# Nanobody replacements at the ComR interface

Target, the HTH-type transcriptional repressor ComR from Bacillota (possibly a single domain): MGRSKEFDTDKALIQAMELFWSNGYEKTSIQDLLDVMGIHRKSLYDTFGDKHELYMEAVKRYQQIVERNIKKQLIQGSSIKEIIKNLFYMIIDNERFRKHGCLFVNMAVELSACDDEAKTRSIEHYKNIETLFYELLLQGQETGEIGANKDATMLAQYFLNSWTGIRVLGKTLNDRKVFENIIEATLSILD

Starting binder, a 124-residue nanobody: QLQLVESGGGLVQAGGSLRLSCTASGRTDWAGWFRQGPGKEREFVASINWDGSNTYYADSVKGRFTISRDNAKNTLYLQMNSLKSEDTAVYYCAKAIMLPNPLDGTHTLLVIVWGKGTRVTVSS

The predicted pose of the binder on its target:
């Protein structure tokens, strides 16, 4: 009989996050969570609270993972257009991001009508991604790479739409060329 | 082209004060200071939004460091008081995007432009 206390809270949370990401909130039972996390029911409640509290912690962990990957792309491009291209390719090159979609989009679709916290967090996520594109576009205009006459607000909203659309399409489509065509067409608007 | 140029680094005795400046060639809606000590990773020090209404500080510098800005001069400042030897680092100015963390109210800075850095050495 194991009496170990070496329960990696972060590993358990990532396991819960992966399950919620693939299956959704309502379909995921407490028993499903216990099975993937490899912990006892009491440990789940003592550490994470109820299912809703665990779900929101999982969303937080997902956000941290996405932000870390975005940071990597921001320092790797030689131009703004290249950085934006790398952000889009980050999505389709990562199998989990492509196949499971975006946890925030999934949450918004499933829960926003009946869960104010889910709605608020989804809106904040959308605004954050729009802001990311807006600021990158403004930087490109300041350096002369992107025409000063282009409407950075409008383009950021369009890029948010393309970003979100790829996350939705990826849950069903496997054809990489389709995503490459979408990315190329989206970037061509900056020409 | 947005560029960030830091100045004001130097050698200072423990307990002393130093003011760093960072001049930007363009708008910096969220800006901040980071530092990298010997053998350490670059770490957050302080951040400020455009109108100065929001500021954030790392716990290790709260009460000792003050971030401010003068938007007419496109200049960001870091006033460092009561300096300690562990404050020895290269200090970097940064233009960033602020993303809230919806679960715990913390914030993530996504740096999009780094300055070249200015060295601060605190001697005992």
């Amino acid at each position: 009989m194991g009496r170990s206390k070496e329960f990696d809270t972060d590993k358990a949370l990532i396991q819960a996050m992966e399950l919620f990401w693939s299956n959704g909130y309502e379909k995921t039972s407490i028993q499903d969570l216990l099975d993937v996390m490899g912990i006892h029911r009491k440990s789940l409640y003592d550490t994470f609270g109820d299912k809703h509290e665990l779900y929101m912690e999982a969303v937080k962990r997902y956000q941290q993972i996405v932000e870390r990957n975005i940071k990597k792309q921001l320092i790797q491009g030689s131009s703004i257009k290249e950085i934006i291209k790398n952000l889009f390719y980050m999505i389709i090159d990562n199998e989990r991001f492509r196949k499971h979609g975006c946890l925030f989009v999934n949450m918004a679709v499933e829960l926003s009508a009946c869960d104010d916290e889910a709605k608020t967090r989804s809106i904040e996520h959308y605004k954050n991604i729009e802001t990311l594109f807006y600021e990158l576009l403004l930087q490109g205009q300041e350096t002369g790479e992107i025409g000063a006459n282009k409407d950075a607000t409008m383009l950021a909203q369009y890029f948010l739409n393309s970003w979100t659309g790829i996350r939705v399409l990826g849950k069903t489509l496997n054809d990489r060329k389709v995503f490459e065509n979408i990315i190329e067409a989206t970037l061509s608007i900056l020409d | 082209q947005l560029q960030l140029v830091e100045s004001g680094g130097g050698l200072v005795q423990a307990g002393g004060s130093l003011r760093l400046s960072c001049t930007a060639s363009g708008r910096t809606d969220w800006a901040g200071w980071f530092r990298q000590g010997p053998g350490k990773e670059r770490e957050f020090v302080a951040s400020i939004n455009w109108d100065g209404s929001n500021t954030y500080y790392a716990d290790s510098v709260k009460g000792r460091f003050t971030i401010s800005r003068d938007n007419a001069k496109n200049t960001l400042y870091l006033q460092m008081n009561s300096l300690k030897s562990e404050d020895t680092a290269v200090y970097y100015c940064a233009k960033a995007i602020m993303l809230p963390n919806p679960l715990d109210g913390t914030h993530t800075l996504l740096v999009i432009v780094w300055g070249k850095g200015t060295r601060v050495t605190v001697s005992s």

The site was mostly helical. In the starting model, binder Ile97 lay against target Leu132 and Glu135, and binder Leu110 and Ile112 against target Leu74. Binder Lys95 and Asp104 formed salt bridges with target Glu142 and Lys60, respectively. Numbering is sequential along each chain and follows no antibody scheme.

All structures and effects on binding were computed predictions, not measurements.

## Lys95→Trp + Leu103→Val

Predicted affinity for this variant was severely compromised relative to the starting design, which remained the running best. Binder Lys95 had paired with target Glu142, and Leu103 had rested on target Arg121. The variant could not be placed reliably, so the lost charge pair is only a possible cause.

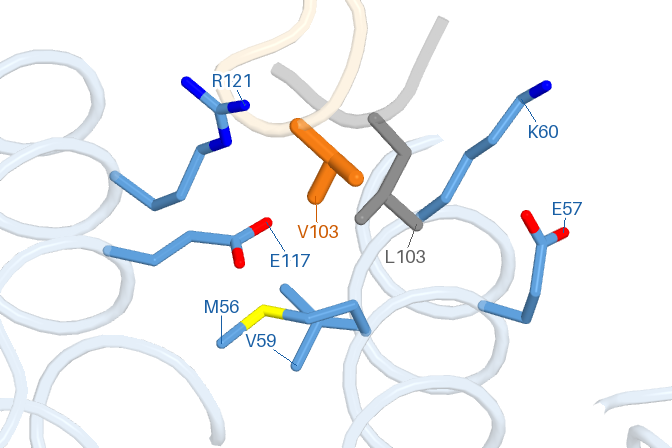
Leu103→Val near target Lys60, Glu117 and Arg121, with the old side chain gray, the new one orange and target residues blue. Here and below, any dashes link polar atoms that lie close in one sampled model; only those that persist from model to model count as bonds in the text.

## Asp29→Tyr + Asn101→Asp

This variant looked like a large step backward in the prediction. It removed a negative charge near target Glu135 but added one where Asn101 had grazed target Gln63. No trustworthy pose emerged to show which mattered.

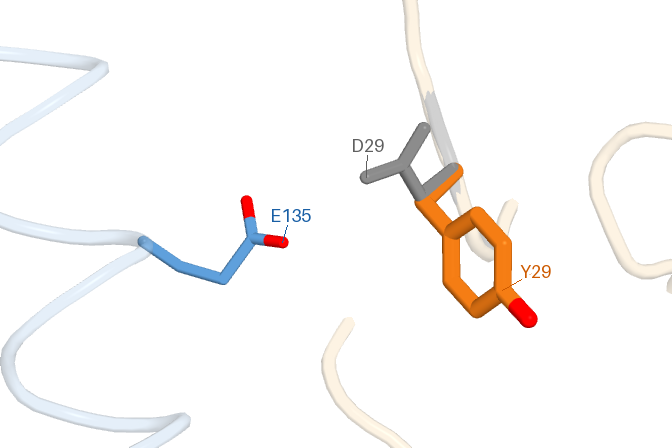
Asp29→Tyr beside target Glu135, with the variant laid onto the earlier design's pose.

## Ile97→Val + Leu103→Gly

With these replacements, the binder was predicted to hold the target about as firmly, and neither was kept. Val97 retained target Glu135 but lost Leu132, while Gly103 traded packing on target Arg121 for a backbone hydrogen bond to Glu124. New contacts from binder Ile112 and Val113 to target Leu136 and Gln139 may have compensated.

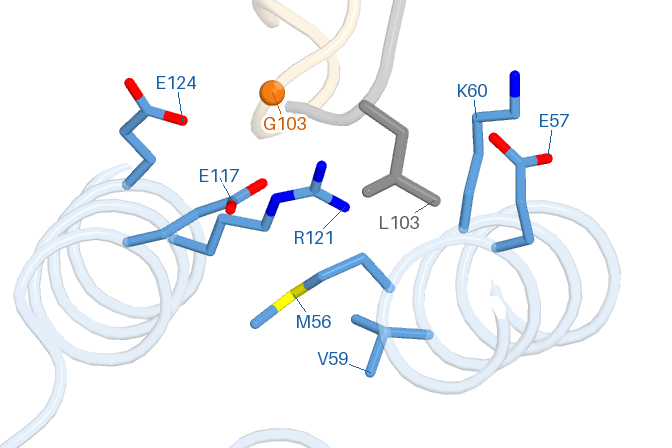
Leu103→Gly near target Glu117, Arg121 and Glu124.

## Asp104→Gln + Ile112→Val

Against the running best, the computed outcome was a loss. Glutamine lacks the charge that had paired Asp104 with target Lys60, and valine shortens a side chain that had touched target Leu74. Either could have mattered, but the pose was too uncertain to tell.

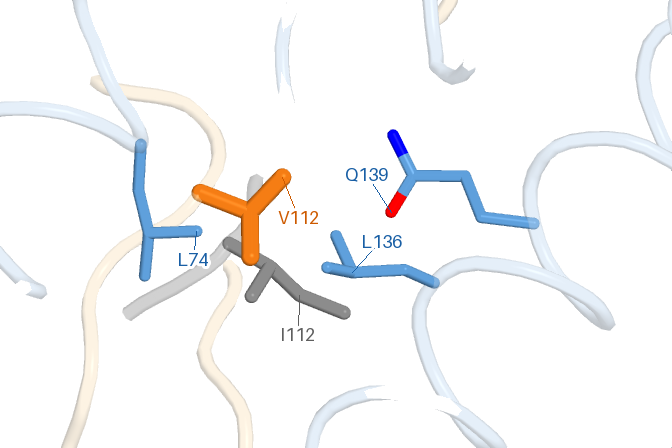
Ile112→Val near target Leu74, Leu136 and Gln139.

## Pro100→Thr + Pro102→Ser

The verdict was improved predicted binding, and this variant became the running best. The prolines had only brushed the target. Thr100 now made a backbone hydrogen bond to target Asn128, and Ser102 bonded to target Glu124 through both backbone and side chain. Binder Leu103 also gained target Glu117, and Val113 gained target Gln139. Replacing proline frees a backbone NH and relaxes the loop, which may have suited this polar stretch.

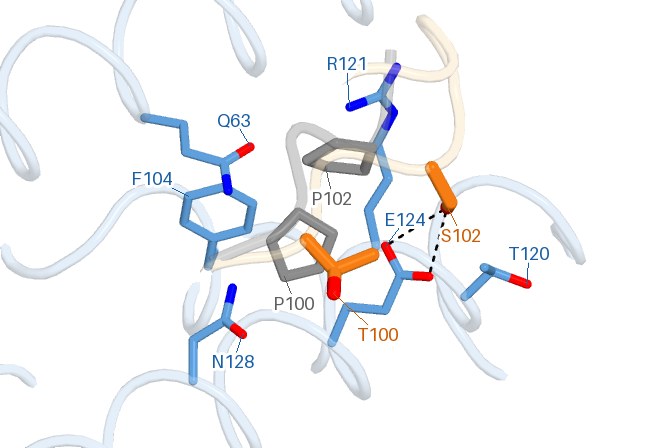
Pro100→Thr + Pro102→Ser near target Arg121, Glu124 and Asn128.

## Leu103→Ile + Thr108→Ser

This pair left the modelled binder about as sticky as before and was not carried forward. Ile103 kept target Glu117 and Arg121 and added Thr120, whereas Ser108 lost threonine's hydrogen bond and most of its contact with target Glu67. The effects may have cancelled.

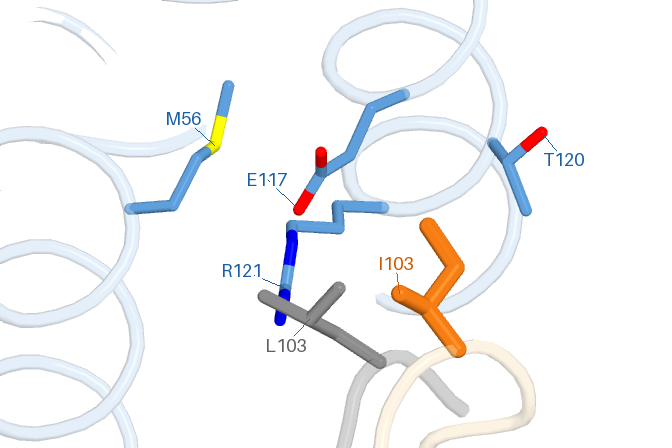
Leu103→Ile near target Glu117, Thr120 and Arg121.

## Val111→Arg + Val113→Gln

Predicted affinity fell sharply. Val111 had skimmed target Leu74, and Val113 had leaned on target Gln139. Longer polar side chains may have disturbed this hydrophobic stretch of the binder, though there was no dependable pose to check.

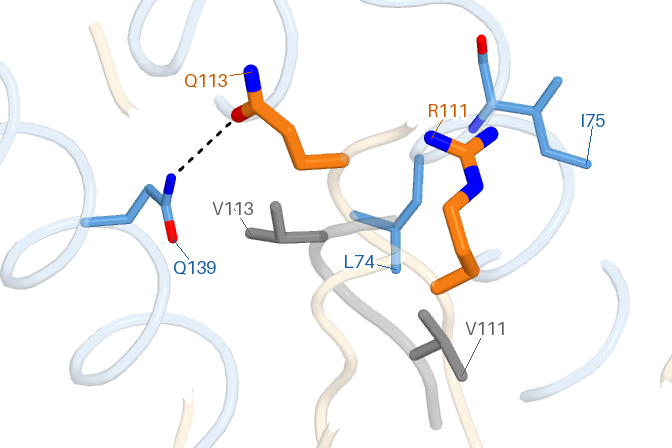
Val111→Arg + Val113→Gln near target Leu74, Ile75 and Gln139.

## Leu99→Phe + Ile112→Leu

This variant looked like an improvement in the model and became the running best. Leu99 had touched target Glu67 and Asn128, and the phenyl ring also reached target Ile70 and Leu132. Leu112 kept target Leu74 and exchanged Gln139 for Glu135, while binder Leu110 and Val113 lost contacts. Fuller hydrophobic packing at position 99 is a plausible reason, although the replacements were not separated.

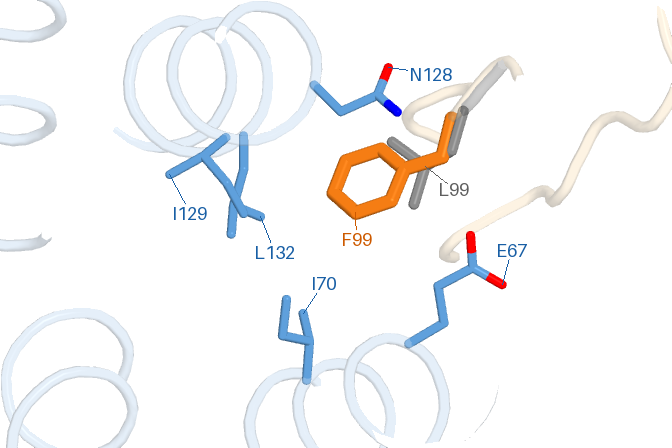
Leu99→Phe among target Glu67, Ile70, Asn128 and Leu132.

## Asp29→Asn + Leu109→Pro

With this pair, the binder was expected to hold the target more firmly, and both replacements joined the running best. Asp29 had sat near the like charge of target Glu135. Neutral Asn29 packed against that glutamate and hydrogen-bonded to it, presumably relieving repulsion.

Position 109 had no stable target contact before or after, though proline may have shaped the loop. Binder Ile97 gained target Thr131 and Leu136, and Leu112 shifted from target Leu74 to Leu136.

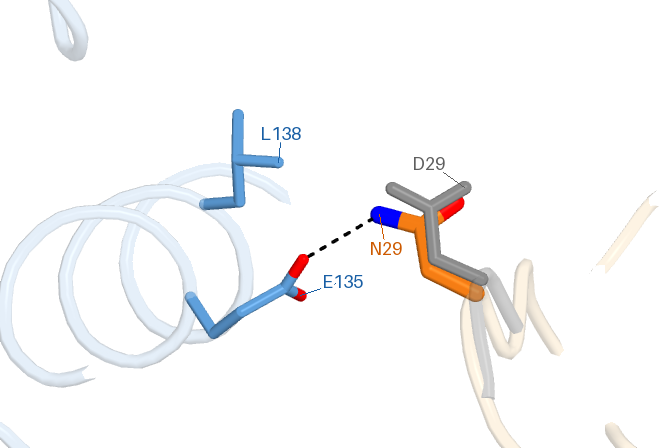
Asp29→Asn beside target Glu135 and Leu138.

## Asp104→Thr + Leu110→Ile

Compared with the running best, the predicted outcome was a heavy loss. Asp104 had formed salt bridges with target Lys60 and Arg121, whereas Thr104 merely touched the lysine. Ile110 gained packing on target Lys71, but binder Ile97 and Leu112 both left target Leu136. The missing negative charge probably contributed.

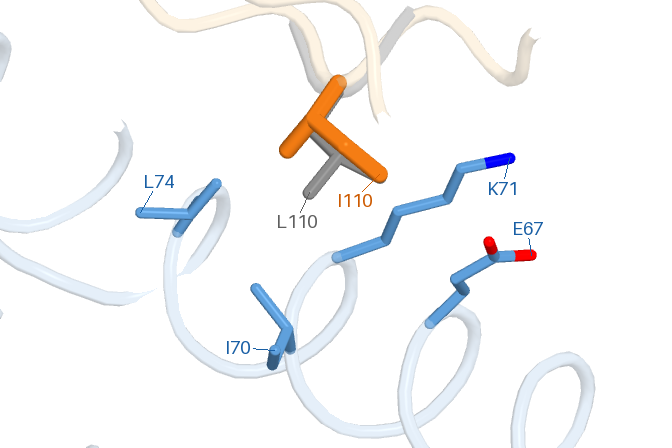
Leu110→Ile near target Glu67, Ile70, Lys71 and Leu74.

## Ile97→Leu + Leu103→Phe

The bottom line was much poorer computed binding. Leu97 kept target Leu132 and Glu135 but lost Thr131 and Leu136. Phe103 left target Glu117 and Thr120 for Met56, Val59 and Lys60. Binder Asn101 lost its hydrogen bond to target Gln63, and Asp104 its salt bridge to target Arg121, suggesting that the ring displaced its neighbours.

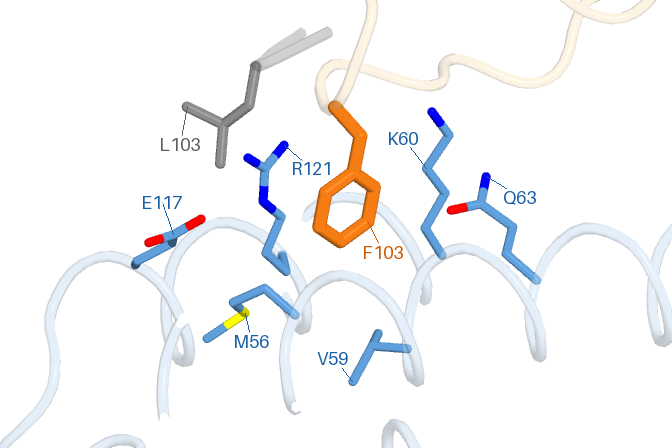
Leu103→Phe near target Met56, Val59, Lys60 and Arg121, with the old binder laid onto the new pose.

## Asn29→Pro + Phe99→Tyr

These replacements made the modelled binder far less sticky. Proline lacks the side-chain amide that had bonded to target Glu135, and tyrosine adds a hydroxyl to a ring that had lain against target Ile70 and Leu132. Without a credible pose, both explanations remained conjecture.

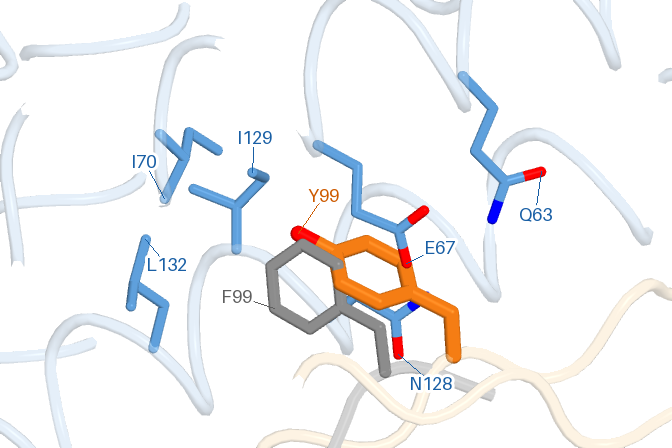
Phe99→Tyr among target Glu67, Ile70, Asn128 and Leu132.

## Lys95→Gly + Asp104→Ser

Expected affinity was badly compromised. Lys95 had engaged target Gln139 and Glu142, and Asp104 had engaged target Lys60 and Arg121. Neither new residue held a lasting contact. Binder Arg27 picked up target Gln139 and Glu142, apparently without making up for the lost salt bridges.

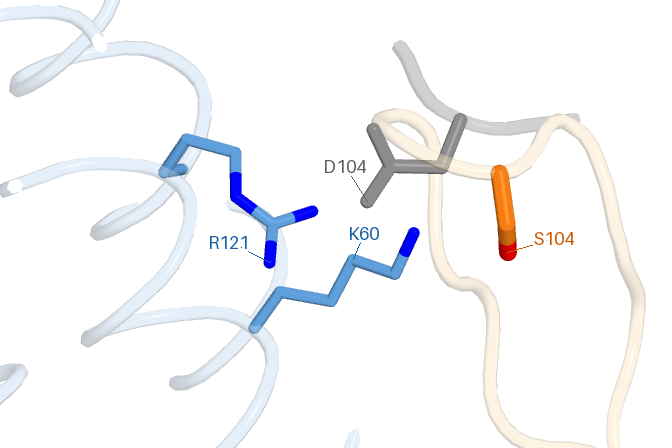
Asp104→Ser beside target Lys60 and Arg121.

## Ser102→Pro + Leu103→Phe

This variant looked like a step backward in predicted binding. Pro102 touched more of the target and made a backbone hydrogen bond to target Arg121, but gave up serine's bonds to target Glu124. Phe103 again turned toward target Met56 and Val59, and binder Asn101 and Asp104 again lost their links to target Gln63 and Arg121. The added packing seemed a poor exchange for those polar contacts.

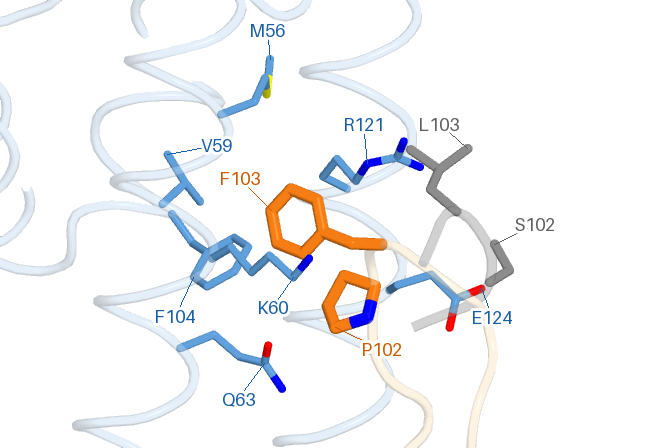
Ser102→Pro + Leu103→Phe near target Met56, Val59, Gln63, Arg121 and Glu124.

## Thr100→Pro + Leu103→Phe

With this pair, the binder was predicted to hold the target much less firmly. Pro100 preserved a backbone hydrogen bond to target Asn128, so that contact did not explain the drop. Phe103 shifted as before, Asn101 lost its bond to target Gln63, and Ile97 lost target Thr131 and Leu136. Phe103 was a recurring suspect but was never tried alone.

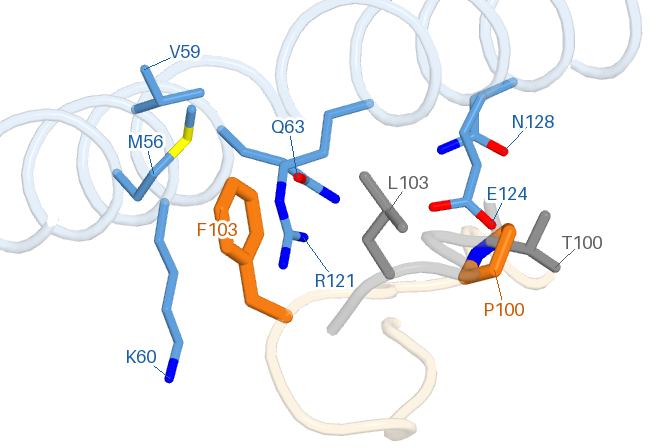
Thr100→Pro + Leu103→Phe near target Met56, Lys60, Glu124 and Asn128, with the old binder laid onto the new pose.

## Phe99→Leu + Asn101→Arg

The computed outcome against the running best was a large loss. Leu99 retained only target Asn128. Arg101 replaced the hydrogen bond to target Gln63 with packing and formed a salt bridge with target Glu67. That new charge pair did not rescue the variant, consistent with an important role for the ring at position 99.

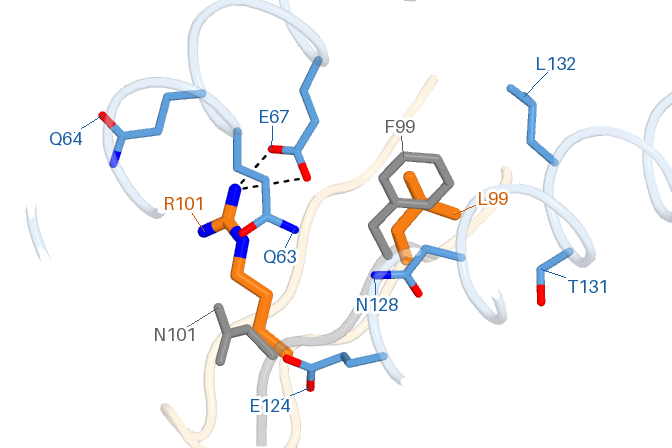
Phe99→Leu + Asn101→Arg near target Gln63, Glu67, Asn128 and Leu132.

## The overall best design

The best design carried Asp29→Asn + Leu99→Phe + Pro100→Thr + Pro102→Ser + Leu109→Pro + Ile112→Leu. Its interface was modelled with confidence, and its predicted binding was far better than the starting design's.

Final sequence: QLQLVESGGGLVQAGGSLRLSCTASGRTNWAGWFRQGPGKEREFVASINWDGSNTYYADSVKGRFTISRDNAKNTLYLQMNSLKSEDTAVYYCAKAIMFTNSLDGTHTPLVLVWGKGTRVTVSS

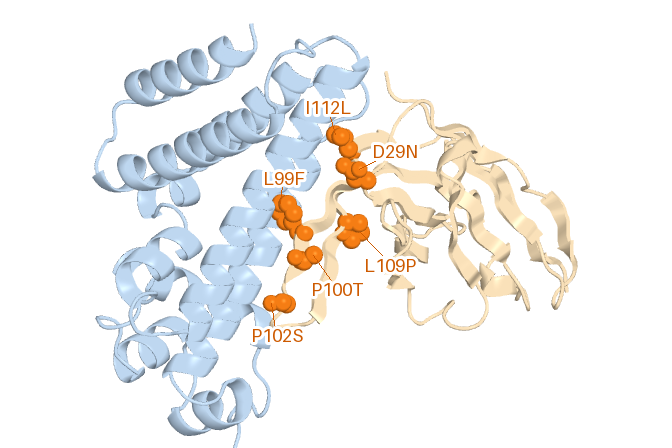
The whole final complex, with the target pale blue, the binder pale orange and side chains that differ from the start as orange spheres.

## What ComR wants from a binder

Replacements always came in pairs, so preferences at single positions are inferences. The predictions favored a hydrophobic centre, with binder Ile97 against target Leu132 and Leu136, Phe99 spanning target Ile70 and Leu132, and Leu112 beside target Leu136.

Around it they favored small, neutral hydrogen-bonding residues: Asn29 for target Glu135, Thr100 (through its backbone) for target Asn128, Asn101 for target Gln63, and Ser102 for target Glu124. Complementary charges held the ends, with binder Lys95 facing target Glu142 and binder Asp104 facing target Lys60 and Arg121.

The predictions disfavored variants that removed either charge, put leucine or tyrosine in place of Phe99, returned proline to position 100 or 102, or made positions 111 and 113 polar. Position 103 accommodated leucine, isoleucine or glycine, but every variant with phenylalanine there was predicted to bind less well.